# A helical minibinder against a Cellulomonas MoaD/ThiS family protein

The starting design is a 90-residue minibinder that lays helices 1 and 3 across strands and neighbouring loops of its target, a MoaD/ThiS family protein from Cellulomonas.

Target sequence: MPDTLMVTLRYFAGAGAAAGVEEEQAALPVGSTVADALGGAGDRRGPALTRVIAASSVMVDGVHQHTREATLRDGATLDVLPPFAGG

Starting design: MPTAKEIGESMVWWFKLAGGQAFQGVAKQLGPGATEKEVKKVMRKLGLLDFLYDKVQSIARKIVKDKKMLKKVLKILKKEYKKEAKKLKQ

In silico complex, binder last:
Amino acid sequence: MPDTLMVTLRYFAGAGAAAGVEEEQAALPVGSTVADALGGAGDRRGPALTRVIAASSVMVDGVHQHTREATLRDGATLDVLPPFAGG
Amino acid sequence: MPTAKEIGESMVWWFKLAGGQAFQGVAKQLGPGATEKEVKKVMRKLGLLDFLYDKVQSIARKIVKDKKMLKKVLKILKKEYKKEAKKLKQ
Repeated sequence: MPDTLMVTLRYFAGAGAAAGVEEEQAALPVGSTVADALGGAGDRRGPALTRVIAASSVMVDGVHQHTREATLRDGATLDVLPPFAGG
Repeated sequence: MPTAKEIGESMVWWFKLAGGQAFQGVAKQLGPGATEKEVKKVMRKLGLLDFLYDKVQSIARKIVKDKKMLKKVLKILKKEYKKEAKKLKQ
């Protein structure tokens, strides 16, 4: 029985450049939050992504997250949407 | 399972955030003392609202795979675009 869940992270615009990929899958412990997933992404990919994520809006399965405290379900998709400025 | 309304409101929120950021970017470029009217004029000249609307529609199409849900989401977004376009002319 797995104690992990799998999520998909999609990086739009400048977030993709900072991440070095447009999309990745990540395994996380059950009970992980949006913040946990995004923190892990920054740890794996570097401080440029961490900075972009801090300025970004995040959607989970198409729904904007006002905070990053929501717990994630297995199979969730997180969309990282940086500001359009600097285009 | 999110509804079309929830996703539509999320796209609208992001569109309005992006519009506000574009407004502030233009205001900064024009410098201190720039009026709202002057900023709006630049935004209209550069087609910034239309550019942002196109980008948000593109993102919605990538996020929403269900055709019926996408149609509803795009309709919600279009209603907000019409409101923002009217404000930009004022």

Helix 1 runs from the target's Gly62–His64 loop, over Met59 and Leu81 in the strands, to Pro83 and Phe84 in the C-terminal tail. Helix 3 also meets target Phe84 and continues across Phe12, Asp79 and Arg10. The structures and binding effects here are a model's plausible estimates, and none has been measured. Each round is compared with the reference, the best design so far.

## The middle of the interface and the target's tail

In the p.Ser10His/p.Trp14Ile/p.Lys62Leu variant, predicted binding is far weaker than in the starting design. Originally, binder Ser10 hydrogen-bonds to the backbone of target His64, Trp14 covers target Met59, Leu81 and Phe84, and Lys62 meets target Arg10 and Phe12. The variant cannot be placed reliably. Histidine may be too large for the serine's site, but the three effects cannot be separated.

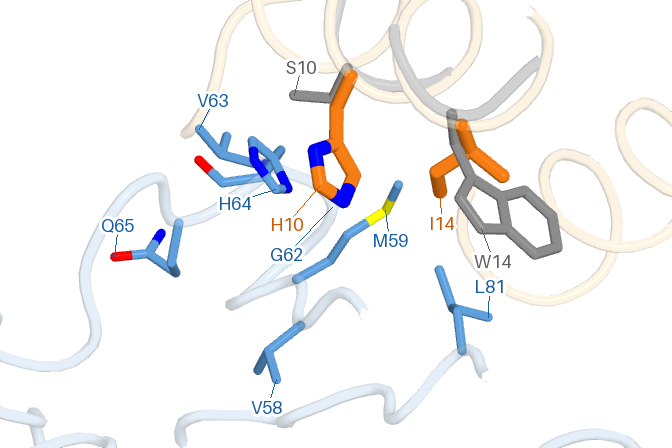
Mutations p.Ser10His/p.Trp14Ile are overlaid on the reference pose near target Met59, His64 and Leu81, with old side chains gray, new ones orange and target residues blue. Each close-up shows one of several predicted models, with close polar atoms joined by dashes; the text counts only contacts that most of the models share.

The p.Phe51Glu variant shows improved predicted binding and becomes the reference. The helix 3 phenylalanine has no stable partner on the target, and the glutamate only grazes target Phe84, while binder Trp14 loses target Met59 and Phe84. These contacts do not explain the gain.

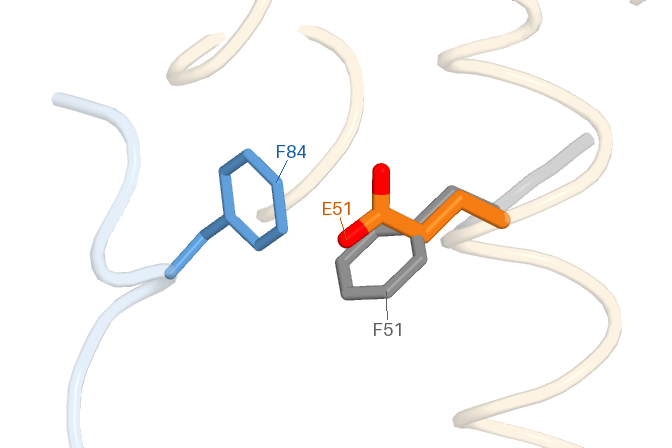
Mutation p.Phe51Glu is shown beside target Phe84.

If p.Ala18Tyr is tested, it should come out behind the reference. In helix 1, Ala18 touches only target Phe84; tyrosine adds target Pro83 and a hydrogen bond to the Pro82 backbone. Meanwhile target Met59 regains binder Trp14 and loses binder Ser10. Two large rings a turn apart, at 14 and 18, may shift the helix unfavorably.

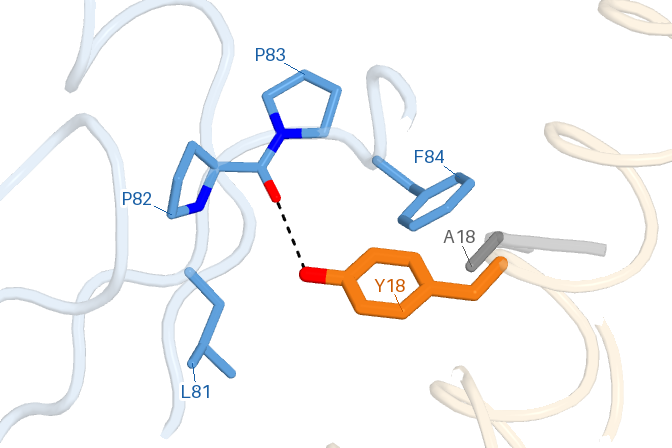
Mutation p.Ala18Tyr is shown with target Leu81 through Phe84.

As for p.Met1Ser/p.Glu9Asp/p.Trp14Leu, the design is predicted to bind far better, and all three mutations carry forward. Binder positions 1 and 9 make no lasting contact before or after. Trp14 rests on target Leu81, whereas Leu14 reaches target Met59 and Phe84, and binder Val56 and Ile59 pick up that phenylalanine too. The smaller leucine plausibly lets both helices settle, although this round does not isolate it.

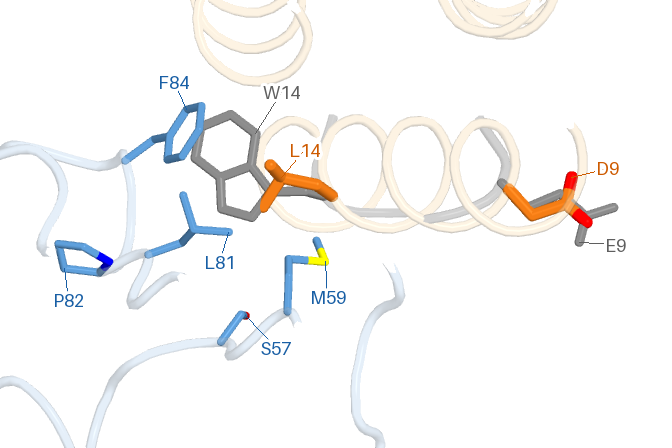
Mutations p.Trp14Leu/p.Glu9Asp are shown with target Met59, Leu81 and Phe84.

## The target's strands and the Gly62–His64 loop

Relative to the reference, p.Met11Ser leaves the modelled association about the same and is not kept. Met11 in helix 1 lies against target Met59, which serine only brushes and binder Ser10 no longer reaches. That packing seems dispensable, perhaps because binder Leu14 covers the same methionine.

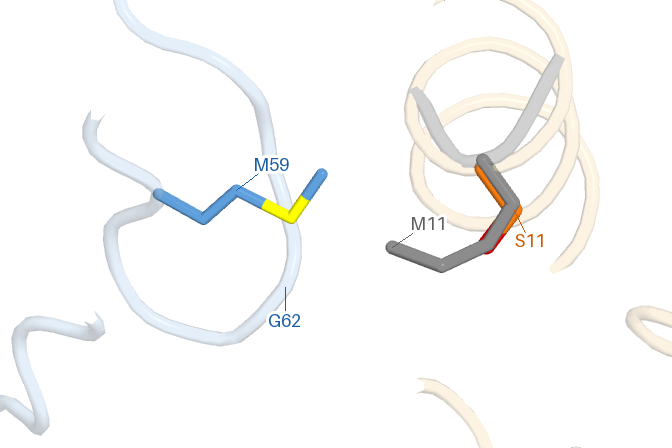
Mutation p.Met11Ser is shown near target Met59 and Gly62.

Variant p.Ile63Lys behaves in the model as a severely compromised binder. Ile63 in helix 3 rests against target Asp79, so a salt bridge might look attractive, yet no dependable pose emerges with lysine. Burying a charge near target Arg10 may cost more than pairing with the aspartate returns.

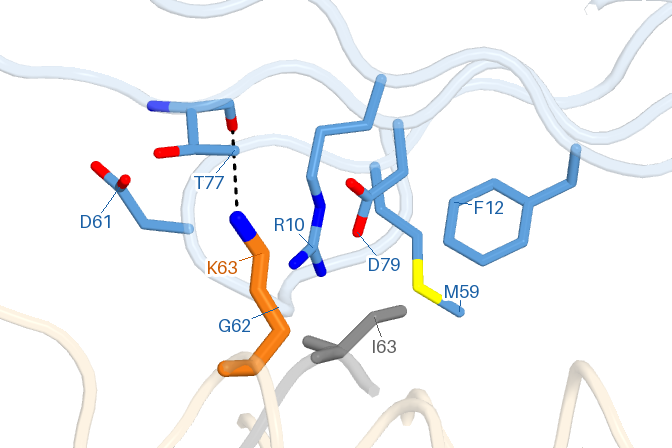
Mutation p.Ile63Lys is shown among target Arg10, Met59 and Asp79.

In the p.Glu6Asp/p.Ile7Met/p.Ile63Tyr variant, computed binding is far weaker than in the reference. Before mutation, binder Glu6 skims target Val63, Ile7 sits on target Gly62 and Ile63 on target Asp79; afterwards the placement is uncertain. A bulky tyrosine at 63 is a reasonable suspect, though the helix 1 mutations may contribute.

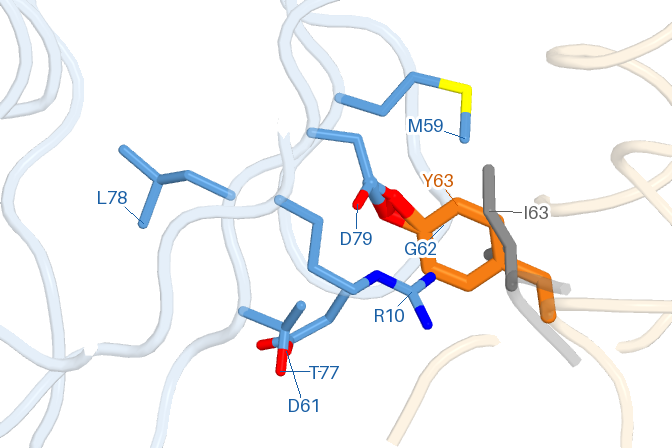
Mutation p.Ile63Tyr is shown with target Arg10, Gly62 and Asp79.

The p.Ile63Gln variant shows sharply reduced predicted binding. Glutamine keeps the contact with target Asp79, hydrogen-bonds to it and reaches target Gly62. Binder Gln21 gains contacts with the tail, but Ser10 loses target Met59 and Val56 loses target Phe84. Together, the three replacements suggest that position 63 needs a compact nonpolar side chain more than a partner for the aspartate.

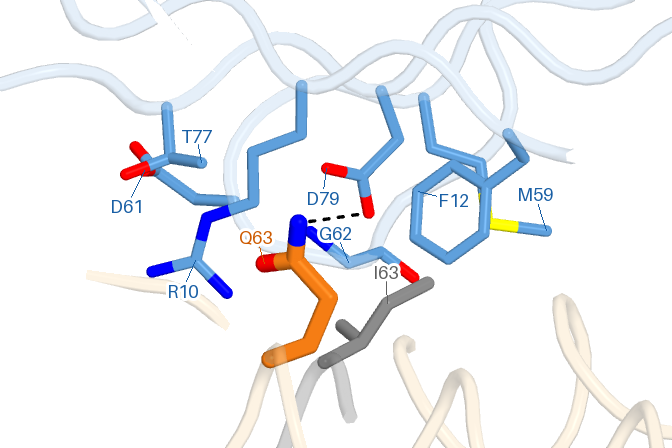
Mutation p.Ile63Gln is shown beside target Gly62 and Asp79.

If p.Ile7Asn/p.Trp13Gln/p.Ile59Tyr is tested, it should fall far behind the reference. Each new residue makes a hydrogen bond: Asn7 to the backbone of target Gly62, Gln13 to target His64 and Tyr59 to target Asp79. However, position 7 loses its packing on that glycine, 13 loses target Ser57, and 59 trades target Phe84 for Met59 and Asp79. Polar groups must shed water to pair up, so the new bonds may not repay the lost nonpolar packing.

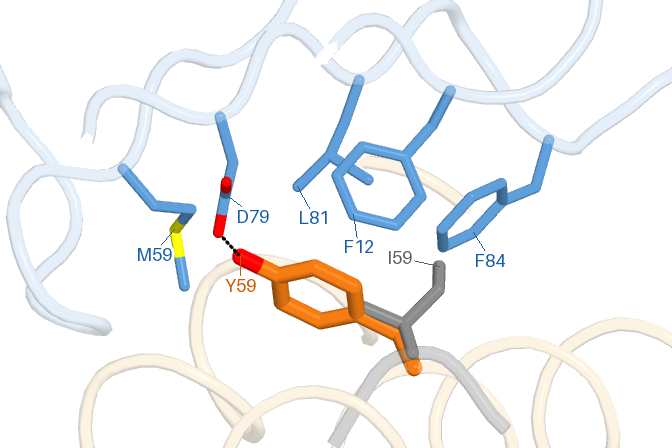
Mutation p.Ile59Tyr is shown among target Phe12, Met59, Asp79 and Leu81.

As for p.Ser10Lys/p.Met11His/p.Lys55Trp, the design is expected to bind far worse. In the reference, Ser10 nestles against target Met59, Val63 and His64, Met11 shares that methionine, and Lys55 lies along target Phe84. The variant has no trustworthy pose. A long lysine may not fit at 10, but blame cannot be assigned to one mutation.

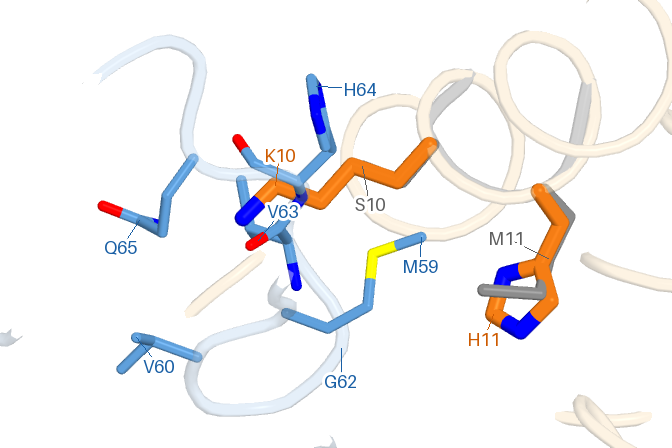
Mutations p.Ser10Lys/p.Met11His are overlaid on the reference pose near target Met59, Val63 and His64.

## Along helix 1 and around the target's tail

Relative to the present reference, p.Ala18Tyr strengthens the predicted association and is carried forward. Tyrosine again extends alanine's contact with target Phe84 to Pro83 and the Pro82 backbone. Binder Gln21 and Ala22 also engage the tail, while Val56 and Ile59 release target Phe84. This background differs from the earlier attempt only at binder positions 1, 9 and 14, so the likeliest reading is that Leu14 leaves room that Trp14 does not.

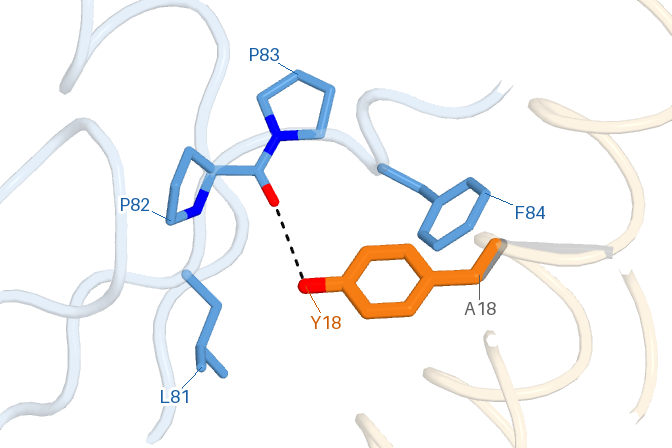
Mutation p.Ala18Tyr is shown against target Pro82, Pro83 and Phe84.

Variant p.Gly25Ala behaves in the model much like the reference, so Gly25 stays. Alanine generally suits a helix better, but neither residue at this helix 1 position holds a contact with the target.

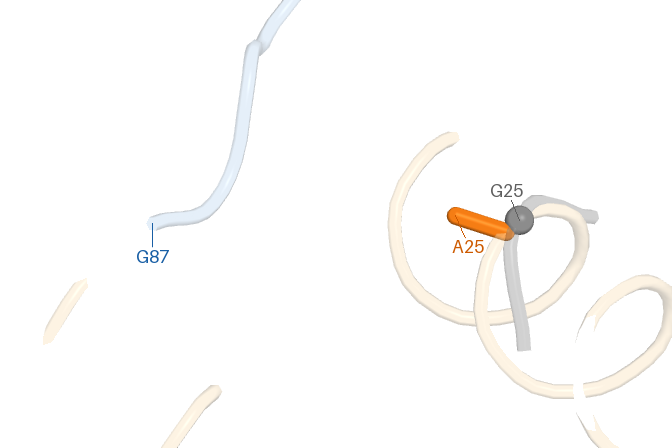
Mutation p.Gly25Ala is shown with target Gly87.

In the p.Ser10Thr/p.Trp13Tyr/p.Ala22Gln variant, predicted binding is far weaker than in the reference. Three helix 1 contacts are altered together: Ser10 with the target's His64 loop, Trp13 with target Ser57 and His64, and Ala22 with target Phe84. No convincing pose results. Even conservative swaps may upset a close fit, though the larger residue at 22 could equally be responsible.

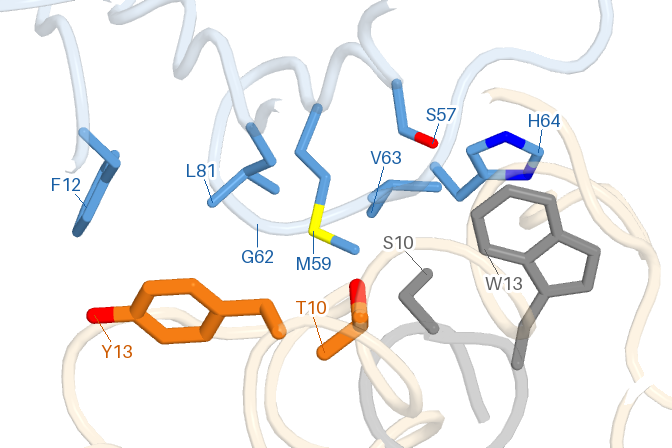
Mutations p.Trp13Tyr/p.Ser10Thr are overlaid on the reference pose near target Ser57, Val63 and His64.

The p.Leu17Gln variant shows essentially unchanged computed binding and is not kept. Leu17 in helix 1 only just reaches target Ser57, and glutamine makes no persistent contact, so there is apparently little to lose.

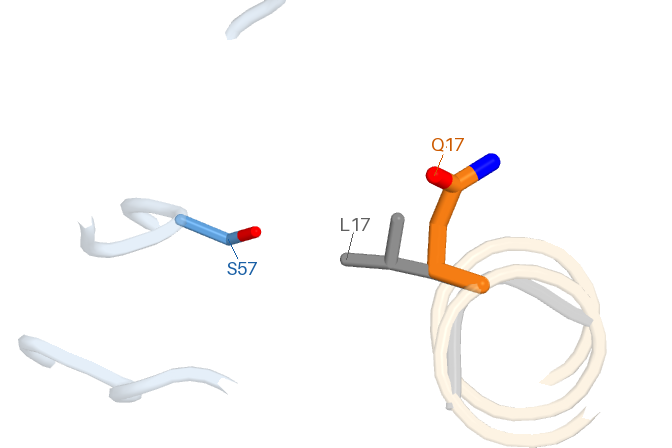
Mutation p.Leu17Gln is shown near target Ser57.

If p.Gln21Tyr is tested, it should trail the reference. Gln21 in helix 1 leans on target Pro83 and hydrogen-bonds to the Phe84 backbone. Tyrosine touches both residues but lacks the bond. Binder Ala22 and Glu51 also lose target Phe84, and Lys62 loses its packing against target Arg10, suggesting that the amide helps align the tail.

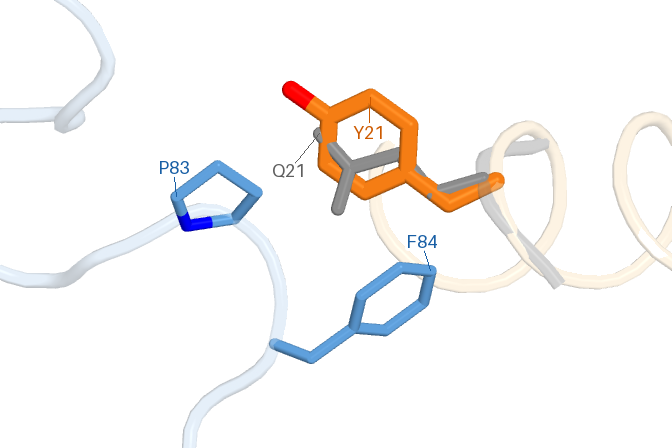
Mutation p.Gln21Tyr is shown with target Pro83 and Phe84.

As for p.Tyr53Leu, the design is predicted to bind about as well as before, and the reference stands. Neither side chain at this helix 3 position engages the target. Binder Glu51 and Lys62 lose their packing on target Phe84 and Arg10 respectively, at little apparent cost.

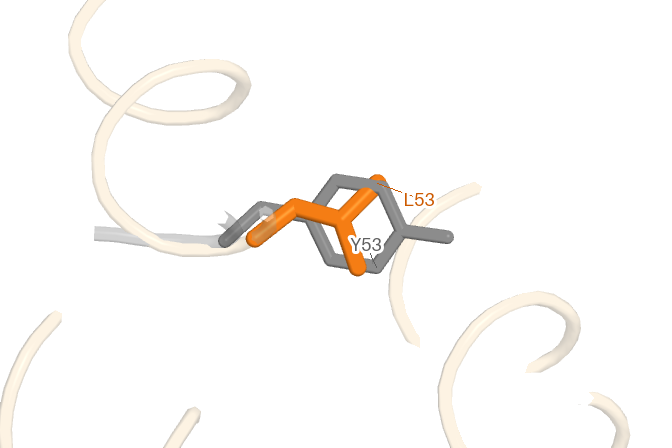
Mutation p.Tyr53Leu is shown with no target residue close enough to draw.

## The interface as a whole

The best design of the series carries p.Met1Ser/p.Glu9Asp/p.Trp14Leu/p.Ala18Tyr/p.Phe51Glu. Its interface is modelled with confidence, and it is predicted to bind far better than the start.

Final design: SPTAKEIGDSMVWLFKLYGGQAFQGVAKQLGPGATEKEVKKVMRKLGLLDELYDKVQSIARKIVKDKKMLKKVLKILKKEYKKEAKKLKQ

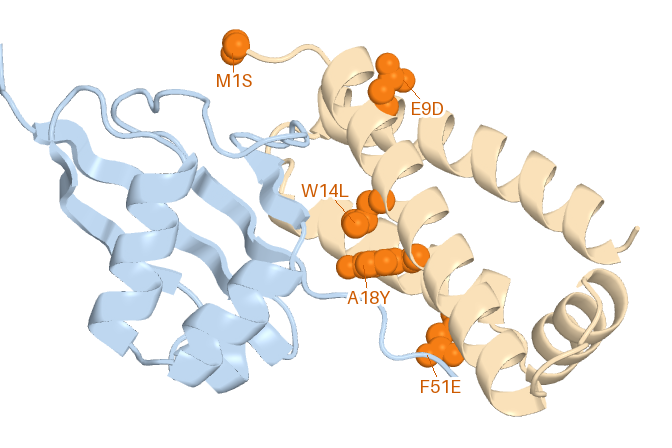
The final complex is shown with the target pale blue, the binder pale orange and side chains that differ from the start as orange spheres.

Over the target's strands, the predictions favor medium-sized aliphatic side chains: binder Leu14 on target Met59, Ile59 on target Phe12 and Leu81, and, best supported, Ile63 against target Asp79. At the target's Gly62–His64 loop they favor keeping the binder's nonpolar Ile7, small hydrogen-bonding Ser10 and aromatic Trp13, although these are varied only in combinations. The target's tail suits residues that both pack and bond to its backbone, namely binder Gln21 and, in the Leu14 background, Tyr18. Nearby, glutamate is preferred to phenylalanine at binder position 51, while 11, 17, 25 and 53 tolerate the single mutations tried.

The predictions argue against charged or polar residues at binder position 63, tyrosine at 21, large rings at both 14 and 18, and giving up nonpolar packing merely to add a hydrogen bond.